Interviewer: The target is an EthD domain-containing protein: MPANATVLYPAEADATFDMSYYLKTHMPLVSEKWGPYGLKDWKVVQFAAAPDGSKPYSVAALLTWDSVESIHKALNSEEAKIVLGDVQNFSNKGPLFLPGDIVGTS

The starting minibinder is: QKLSKKAKKFIRDRARFRKMAKKSLKKAKKMKNKKKKEKYGKKLKKEAKKMLKKGEKKFGGELEDQISQLRVDVFVLEGNVDKAVKQ

The two are predicted to dock like this:
Amino acid sequence: MPANATVLYPAEADATFDMSYYLKTHMPLVSEKWGPYGLKDWKVVQFAAAPDGSKPYSVAALLTWDSVESIHKALNSEEAKIVLGDVQNFSNKGPLFLPGDIVGTS
Amino acid sequence: QKLSKKAKKFIRDRARFRKMAKKSLKKAKKMKNKKKKEKYGKKLKKEAKKMLKKGEKKFGGELEDQISQLRVDVFVLEGNVDKAVKQ
């Protein structure tokens, strides 16, 4: 069953995020390292503040995978150290990683 | 959903470790002695890996989602430590 991993970066007052590095360097690295484990594509969302002015997250990556098992294999891989070790180059906050089955599409 | 007492304890230990790791990383960033900083960073990474291995071995089924997030957190921390000691 195909799966999605949503990767969320917090928007806290002291959070920093380098979108240019993320798009130009990190996400291509993710494709290179995790493509062999079943990563199919990605989308990056830059959030606006909610109408009430709150913004709990600033950025999401939406990662489409062959399955939830593919996600777990990628997280357990040696390549995961490279991919997640790169976070310090674009974010001073660690992400929330939310895997799940894709149970519906258009 | 009712977690075992051991699983609840692990969640608390993980939360305590997270707070301690954040403080330890700040301390490492302030250290002036490069060799001492490197040793301190290696110890922090070793403690983090130990927490992850314990979680995977004992709670991989019961706390699968929490262990997946712990794995993410540990690898991110290792990168942060490497950057802090590279100074």
């Amino acid at each position: 069953m195909p799966a999605n991993a949503t990767v969320l970066y917090p928007a806290e007052a002291d959070a920093t995020f380098d979108m240019s590095y993320y798009l130009k360097t990190h996400m291509p690295l993710v494709s290179e390292k995790w493509g062999p484990y079943g990563l199919k594509d990605w989308k990056v969302v830059q959030f606006a503040a909610a109408p009430d002015g709150s913004k709990p997250y600033s950025v999401a990556a939406l990662l489409t995978w062959d399955s939830v098992e593919s996600i777990h294999k990628a997280l357990n891989s040696e390549e995961a150290k490279i991919v997640l070790g790169d976070v310090q180059n674009f974010s001073n906050k660690g992400p929330l990683f939310l895997p799940g089955d894709i149970v519906g599409t258009s | 959903q009712k977690l075992s007492k051991k699983a609840k304890k692990f969640i608390r230990d993980r939360a305590r470790f997270r707070k301690m790791a954040k403080k330890s990383l700040k301390k490492a960033k302030k250290m002036k002695n490069k060799k001492k900083k490197e040793k301190y960073g290696k110890k922090l990474k070793k403690e983090a890996k130990k927490m992850l291995k314990k979680g995977e071995k004992k709670f991989g089924g019961e706390l699968e989602d929490q262990i997946s997030q712990l794995r993410v957190d540990v690898f991110v921390l290792e990168g942060n430590v490497d950057k802090a000691v590279k100074q």

Designer: Every structure and outcome here is a computed prediction, not a laboratory measurement.

Interviewer: With p.Phe75Tyr in the binder, is predicted binding stronger or weaker?

Designer: Stronger, so this mutant becomes the incumbent, the design to beat. On binder helix 3, either ring rests against target Ala80, Lys81 and Leu84. The added hydroxyl may suit the patch's polar edge, but the unchanged contacts don't explain the gain.

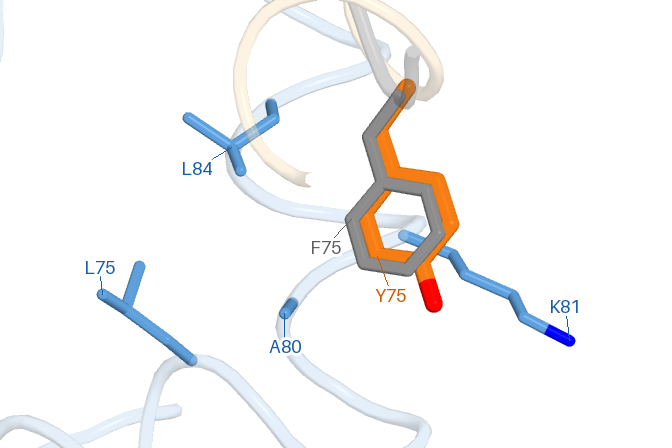
Binder p.Phe75Tyr near target Ala80, Lys81 and Leu84, with the old side chain gray, the new orange and target residues blue. Throughout, dashed lines are the polar contacts of just the one model drawn; some don't hold up in repeat predictions, and the text doesn't count them.

Interviewer: Does the mutant with p.Arg71Ala and p.Tyr75Leu gain or lose affinity?

Designer: It loses much of its predicted affinity. Binder Arg71's hydrogen bond to target Asn76 disappears, while binder Leu75 keeps tyrosine's partners with less surface to offer. New hydrogen bonds elsewhere don't compensate, and either mutation could be responsible.

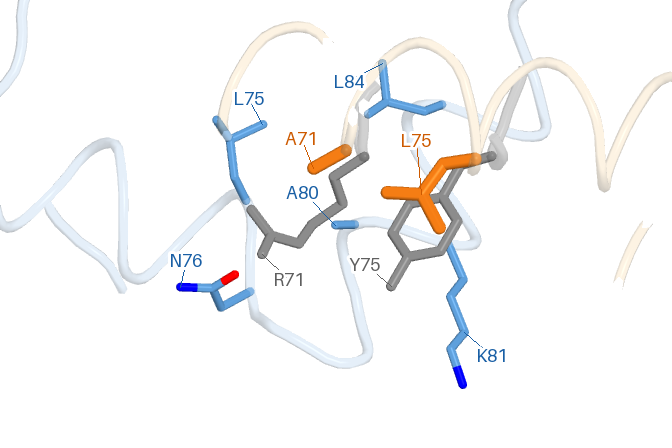
Binder p.Arg71Ala and p.Tyr75Leu beside target Asn76, Ala80, Lys81 and Leu84.

Interviewer: Can I order p.Ala28Leu without worrying about losing binding?

Designer: Yes, binding is expected to hold steady. Neither side chain at this helix 1 position keeps contact with the target. The incumbent stays.

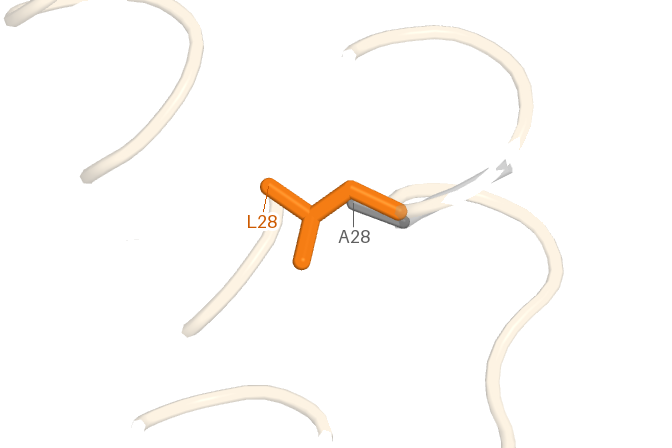
Binder p.Ala28Leu, with no target residue close enough to draw.

Interviewer: Do p.Glu56Asp, p.Val72Ala, p.Asp73Pro and p.Val76Ser improve complementarity?

Designer: No, predicted binding worsens sharply, and the binder cannot be reliably placed. Its two valines cover target Leu84, Val87, Pro95 and Phe97 in the incumbent, whereas its Glu56 and Asp73 only graze the target. Smaller side chains probably leave that hydrophobic surface uncovered, and proline may disrupt helix 3.

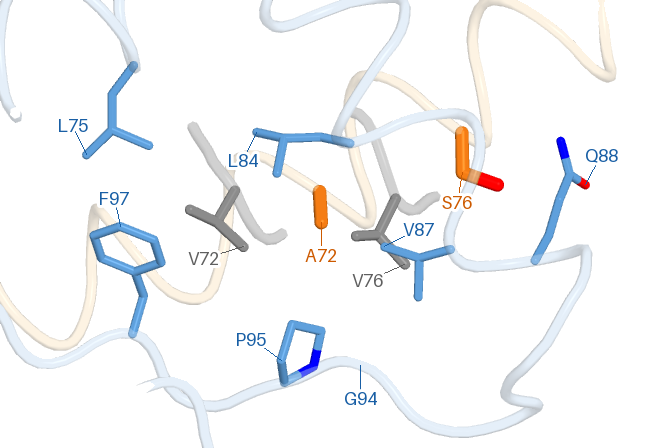
Binder p.Val72Ala and p.Val76Ser near target Leu84, Val87, Pro95 and Phe97.

Interviewer: With p.Glu64Pro and p.Ser68Leu, does the binder hold on as well as before?

Designer: Yes, and even better in the prediction, so both carry forward. Binder Glu64's hydrogen bond to target His72 goes. But where serine only skims target His72 and Leu75, leucine nestles against both and reaches Phe97 and Pro99, plausibly burying more nonpolar surface.

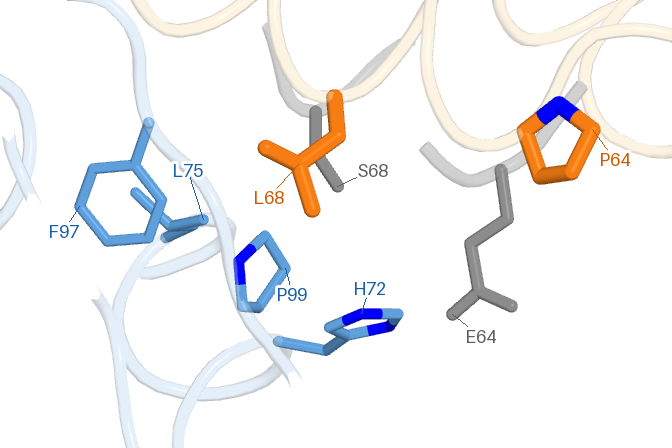
Binder p.Glu64Pro and p.Ser68Leu with target His72, Leu75, Phe97 and Pro99.

Interviewer: How about p.Leu68Tyr with p.Val72Met: good or bad for binding?

Designer: Bad; modelled binding drops steeply. Binder Tyr68 loses target Phe97 and Pro99, while the methionine keeps valine's partners. The binder shifts, and a new salt bridge from its Lys22 to target Glu12 doesn't rescue it. Together, the larger side chains may crowd the site.

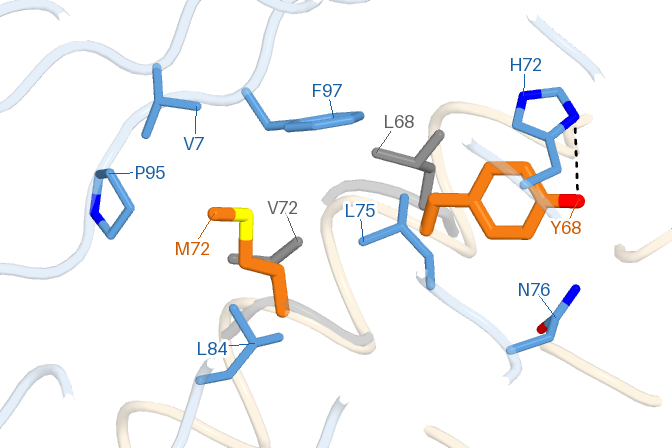
Binder p.Leu68Tyr and p.Val72Met near target His72, Leu75, Leu84 and Phe97.

Interviewer: Is binding stronger or weaker with p.Val76Phe and p.Asn80Thr?

Designer: Weaker, by prediction. Binder Phe76 keeps target Val87 and reaches the loop from Asn92 to Gly94, but gives up Leu84. Binder position 80 still only brushes target Gln88. Valine may fit the target helix better, though neither mutation is isolated.

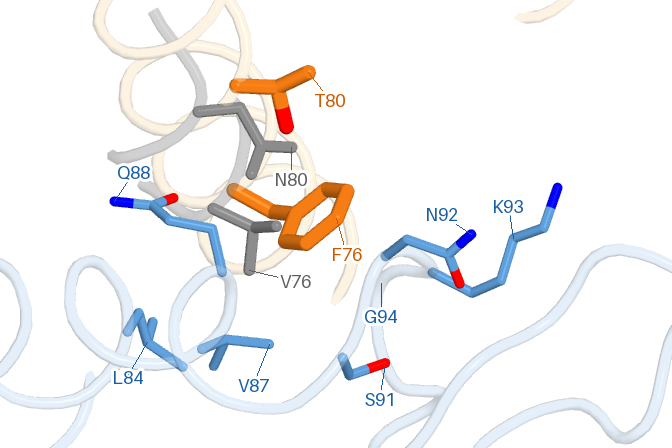
Binder p.Val76Phe and p.Asn80Thr beside target Leu84, Val87, Gln88 and Asn92.

Interviewer: Tell me whether combining p.Leu68Met, p.Gln69Leu, p.Arg71Ala and p.Lys83Tyr gains or loses affinity.

Designer: It loses heavily in computed affinity, with no dependable bound arrangement. In the incumbent, Gln69, Arg71 and Lys83 all hydrogen-bond to the target, and Leu68 supplies hydrophobic packing. Replacing them together probably removes several anchors.

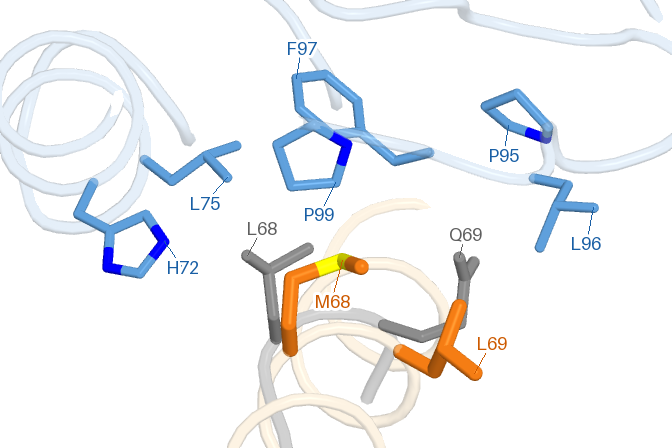
Binder p.Leu68Met and p.Gln69Leu, laid onto the incumbent's pose, near target His72, Pro95 and Phe97.

Interviewer: Could I order p.Tyr75Glu without risking binding?

Designer: No, binding is predicted to drop a long way. Glutamate retains target Lys81 and Leu84 but loses Ala80, and binder Leu68 and Val76 lose some packing. No salt bridge to that lysine appears, suggesting the patch prefers a broad ring to an opposite charge.

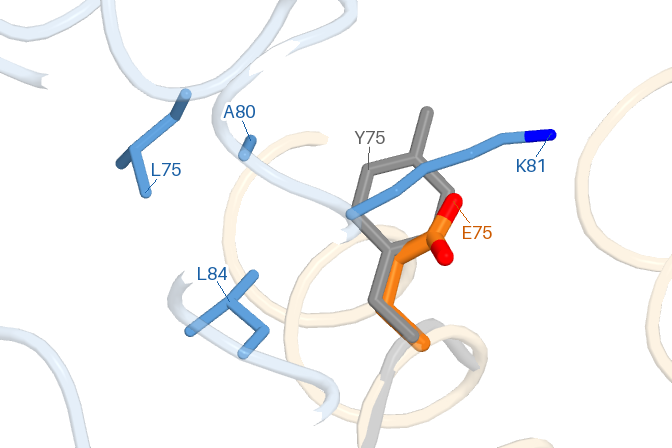
Binder p.Tyr75Glu with target Ala80, Lys81 and Leu84.

Interviewer: Does p.Leu68Ser improve the fit at the interface?

Designer: No, computed binding worsens. Serine loses target Phe97 and Pro99 and hardly reaches His72 and Leu75. Because binder Pro64 remains, this reversal shows that the leucine itself contributes.

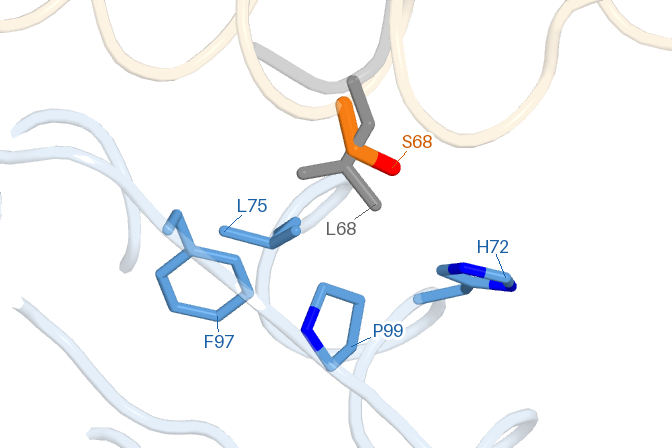
Binder p.Leu68Ser beside target His72, Leu75, Phe97 and Pro99.

Interviewer: Does the p.Gln69Leu mutant hold onto the target as well as the incumbent?

Designer: No, it is predicted to hold on far less well. Glutamine hydrogen-bonds to the backbone of target Pro95 and Phe97 and lies against Leu96. Leucine only leans on target Phe97, and the binder shifts. Leucine's side chain cannot make those bonds, which probably keep helix 3 aligned with the target strand.

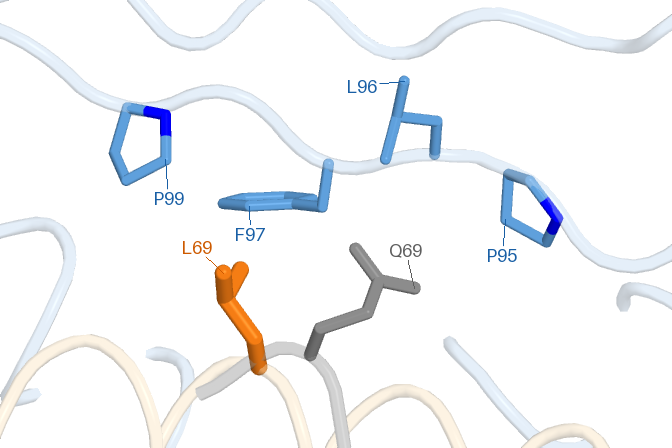
Binder p.Gln69Leu near target Pro95, Leu96 and Phe97.

Interviewer: And p.Gly79Ile with p.Asn80Asp: good idea or bad?

Designer: Bad idea; expected binding falls sharply, and no convincing placement emerges. Binder Gly79 sits just against target Gly85 and Gln88, so isoleucine may lack room. Aspartate also adds a charge near target Gln88, and the effects can't be separated.

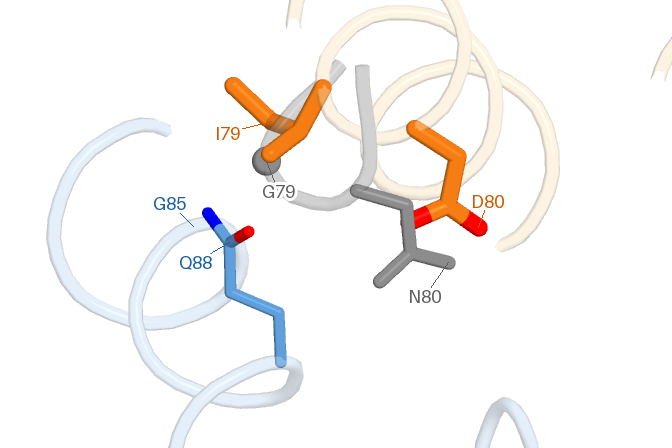
Binder p.Gly79Ile and p.Asn80Asp with target Gly85 and Gln88.

Interviewer: Pick the word for binding with p.Tyr75Ala and p.Lys83Arg: stronger or weaker?

Designer: Much weaker, as modelled. Alanine keeps only target Leu84, losing Ala80 and Lys81. Arginine preserves lysine's charge but not its hydrogen bond to the backbone of target Gln88. Both losses may matter.

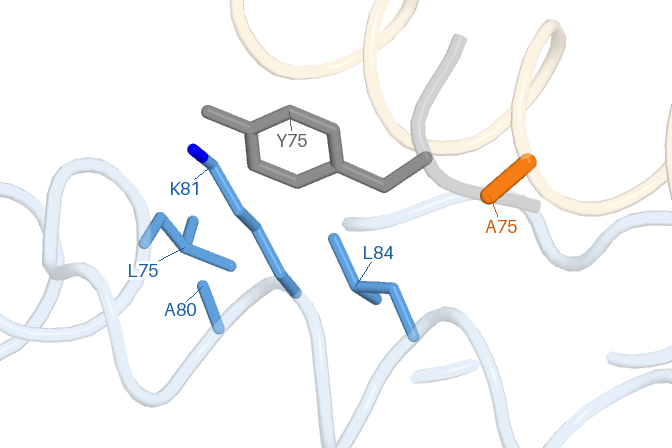
Binder p.Tyr75Ala beside target Ala80, Lys81 and Leu84.

Interviewer: Does the mutant with p.Leu68Arg and p.Gln69Ala gain or lose affinity?

Designer: It loses a great deal of predicted affinity, and has no reliable placement. Arginine brings charge to the largely nonpolar patch that leucine covers, and alanine cannot supply glutamine's hydrogen bonds to the backbone of target Pro95 and Phe97. Either could account for it.

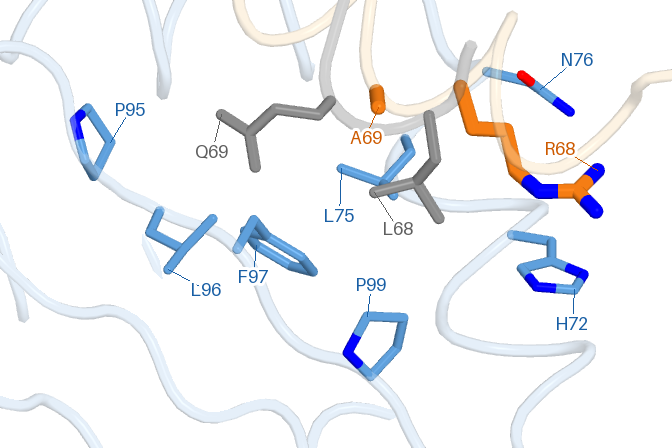
Binder p.Leu68Arg and p.Gln69Ala near target Leu75, Pro95 and Phe97.

Interviewer: Can I order the mutant with p.Met20Lys, p.Glu47Asn, p.Met51Phe and p.Asn80Phe without losing binding?

Designer: Yes, binding is predicted to improve, and all four mutations enter the incumbent. Where asparagine merely grazes target Gln88, binder Phe80 spreads across target Val87, Gln88, Ser91, Asn92 and Lys93. The other mutations, on helices 1 and 2, make no lasting target contact. Covering the target's helix-to-loop junction with a ring is a plausible cause, but it isn't isolated.

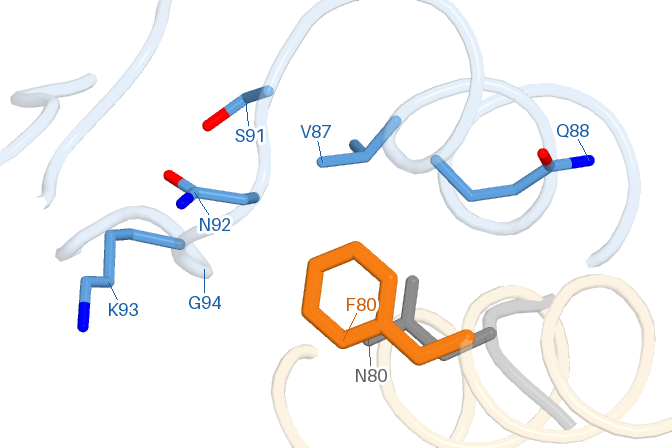
Binder p.Asn80Phe with target Val87, Gln88, Ser91, Asn92 and Lys93.

Interviewer: Do p.Val72Thr and p.Lys86Arg improve complementarity?

Designer: No, predicted binding is about unchanged, so neither is kept. Threonine, shaped like valine, retains target Leu84 and Pro95 but loses Phe97. Binder Arg86 adds a hydrogen bond to target Gln88 where lysine has no lasting contact.

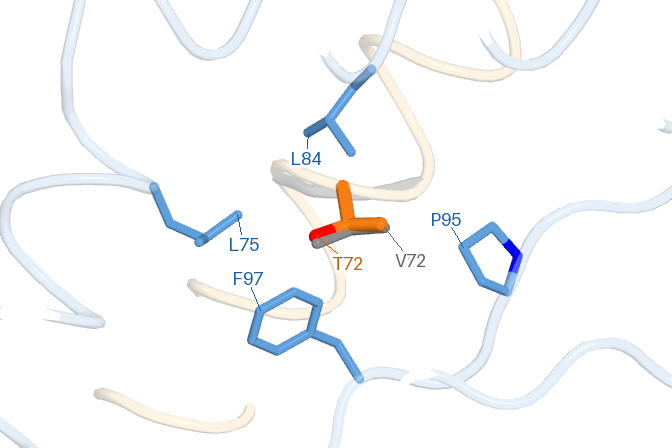
Binder p.Val72Thr beside target Leu84, Pro95 and Phe97.

Interviewer: With p.Ile67Thr and p.Lys86Arg, does it still hold on as well?

Designer: Yes, about as well in the prediction, and the incumbent stays. Binder position 67 remains off the interface. Arginine again bonds to target Gln88 without evident benefit, perhaps because water competes for that bond.

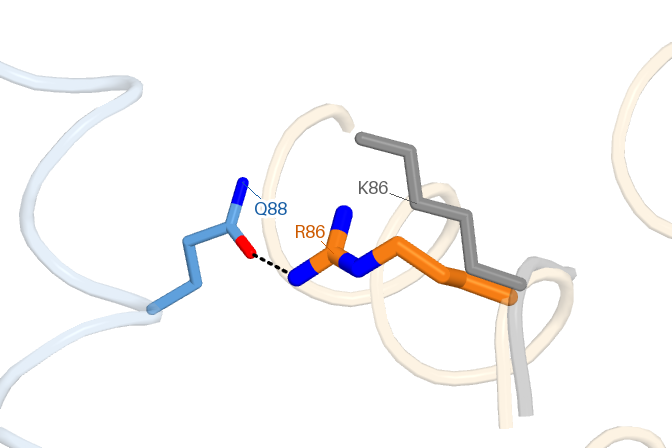
Binder p.Lys86Arg near target Gln88.

Interviewer: Take p.Lys49Gln, p.Gln69His, p.Glu78Asp and p.Phe80Val: good or bad for binding?

Designer: Bad; predicted binding drops greatly. Histidine keeps the backbone bond to target Phe97 but loses the one to Pro95, and valine retains only target Gln88. Aspartate loses a glancing contact with target Lys81. Removing binder Lys49's like charge near that same lysine doesn't offset the combined losses.

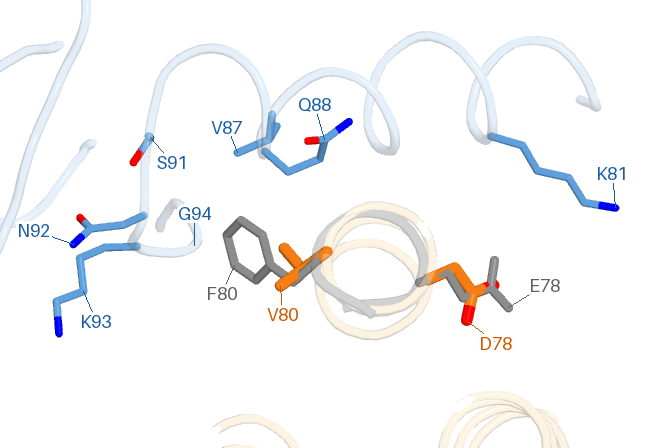
Binder p.Phe80Val and p.Glu78Asp with target Lys81, Val87, Gln88 and Asn92.

Interviewer: Which design is best overall?

Designer: The one carrying p.Met20Lys, p.Glu47Asn, p.Met51Phe, p.Glu64Pro, p.Ser68Leu, p.Phe75Tyr and p.Asn80Phe. It is predicted to bind far better than the start, with a confidently modelled interface: QKLSKKAKKFIRDRARFRKKAKKSLKKAKKMKNKKKKEKYGKKLKKNAKKFLKKGEKKFGGELPDQILQLRVDVYVLEGFVDKAVKQ

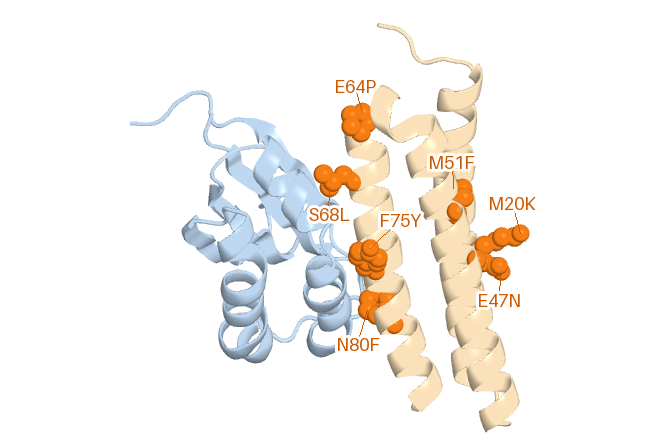
The final complex, target pale blue and binder pale orange, with side chains that differ from the start as orange spheres.

Interviewer: What does this target want from a binder?

Designer: The predictions favor an interface carried by helix 3. They favor leucine at binder position 68 against target His72, Leu75 and Phe97, and glutamine at binder position 69 to bond with the target backbone. Compact side chains suit binder positions 72 and 76, tyrosine suits 75, and phenylalanine appears to suit 80. Binder Arg71 and Lys83 add hydrogen bonds to target Asn76 and Gln88.

The predictions disfavor losing binder Gln69's amide, shrinking Leu68 or putting an acid at 75. Combined mutants also suggest avoiding bulk at binder positions 72, 76 and 79, and proline in the middle of helix 3.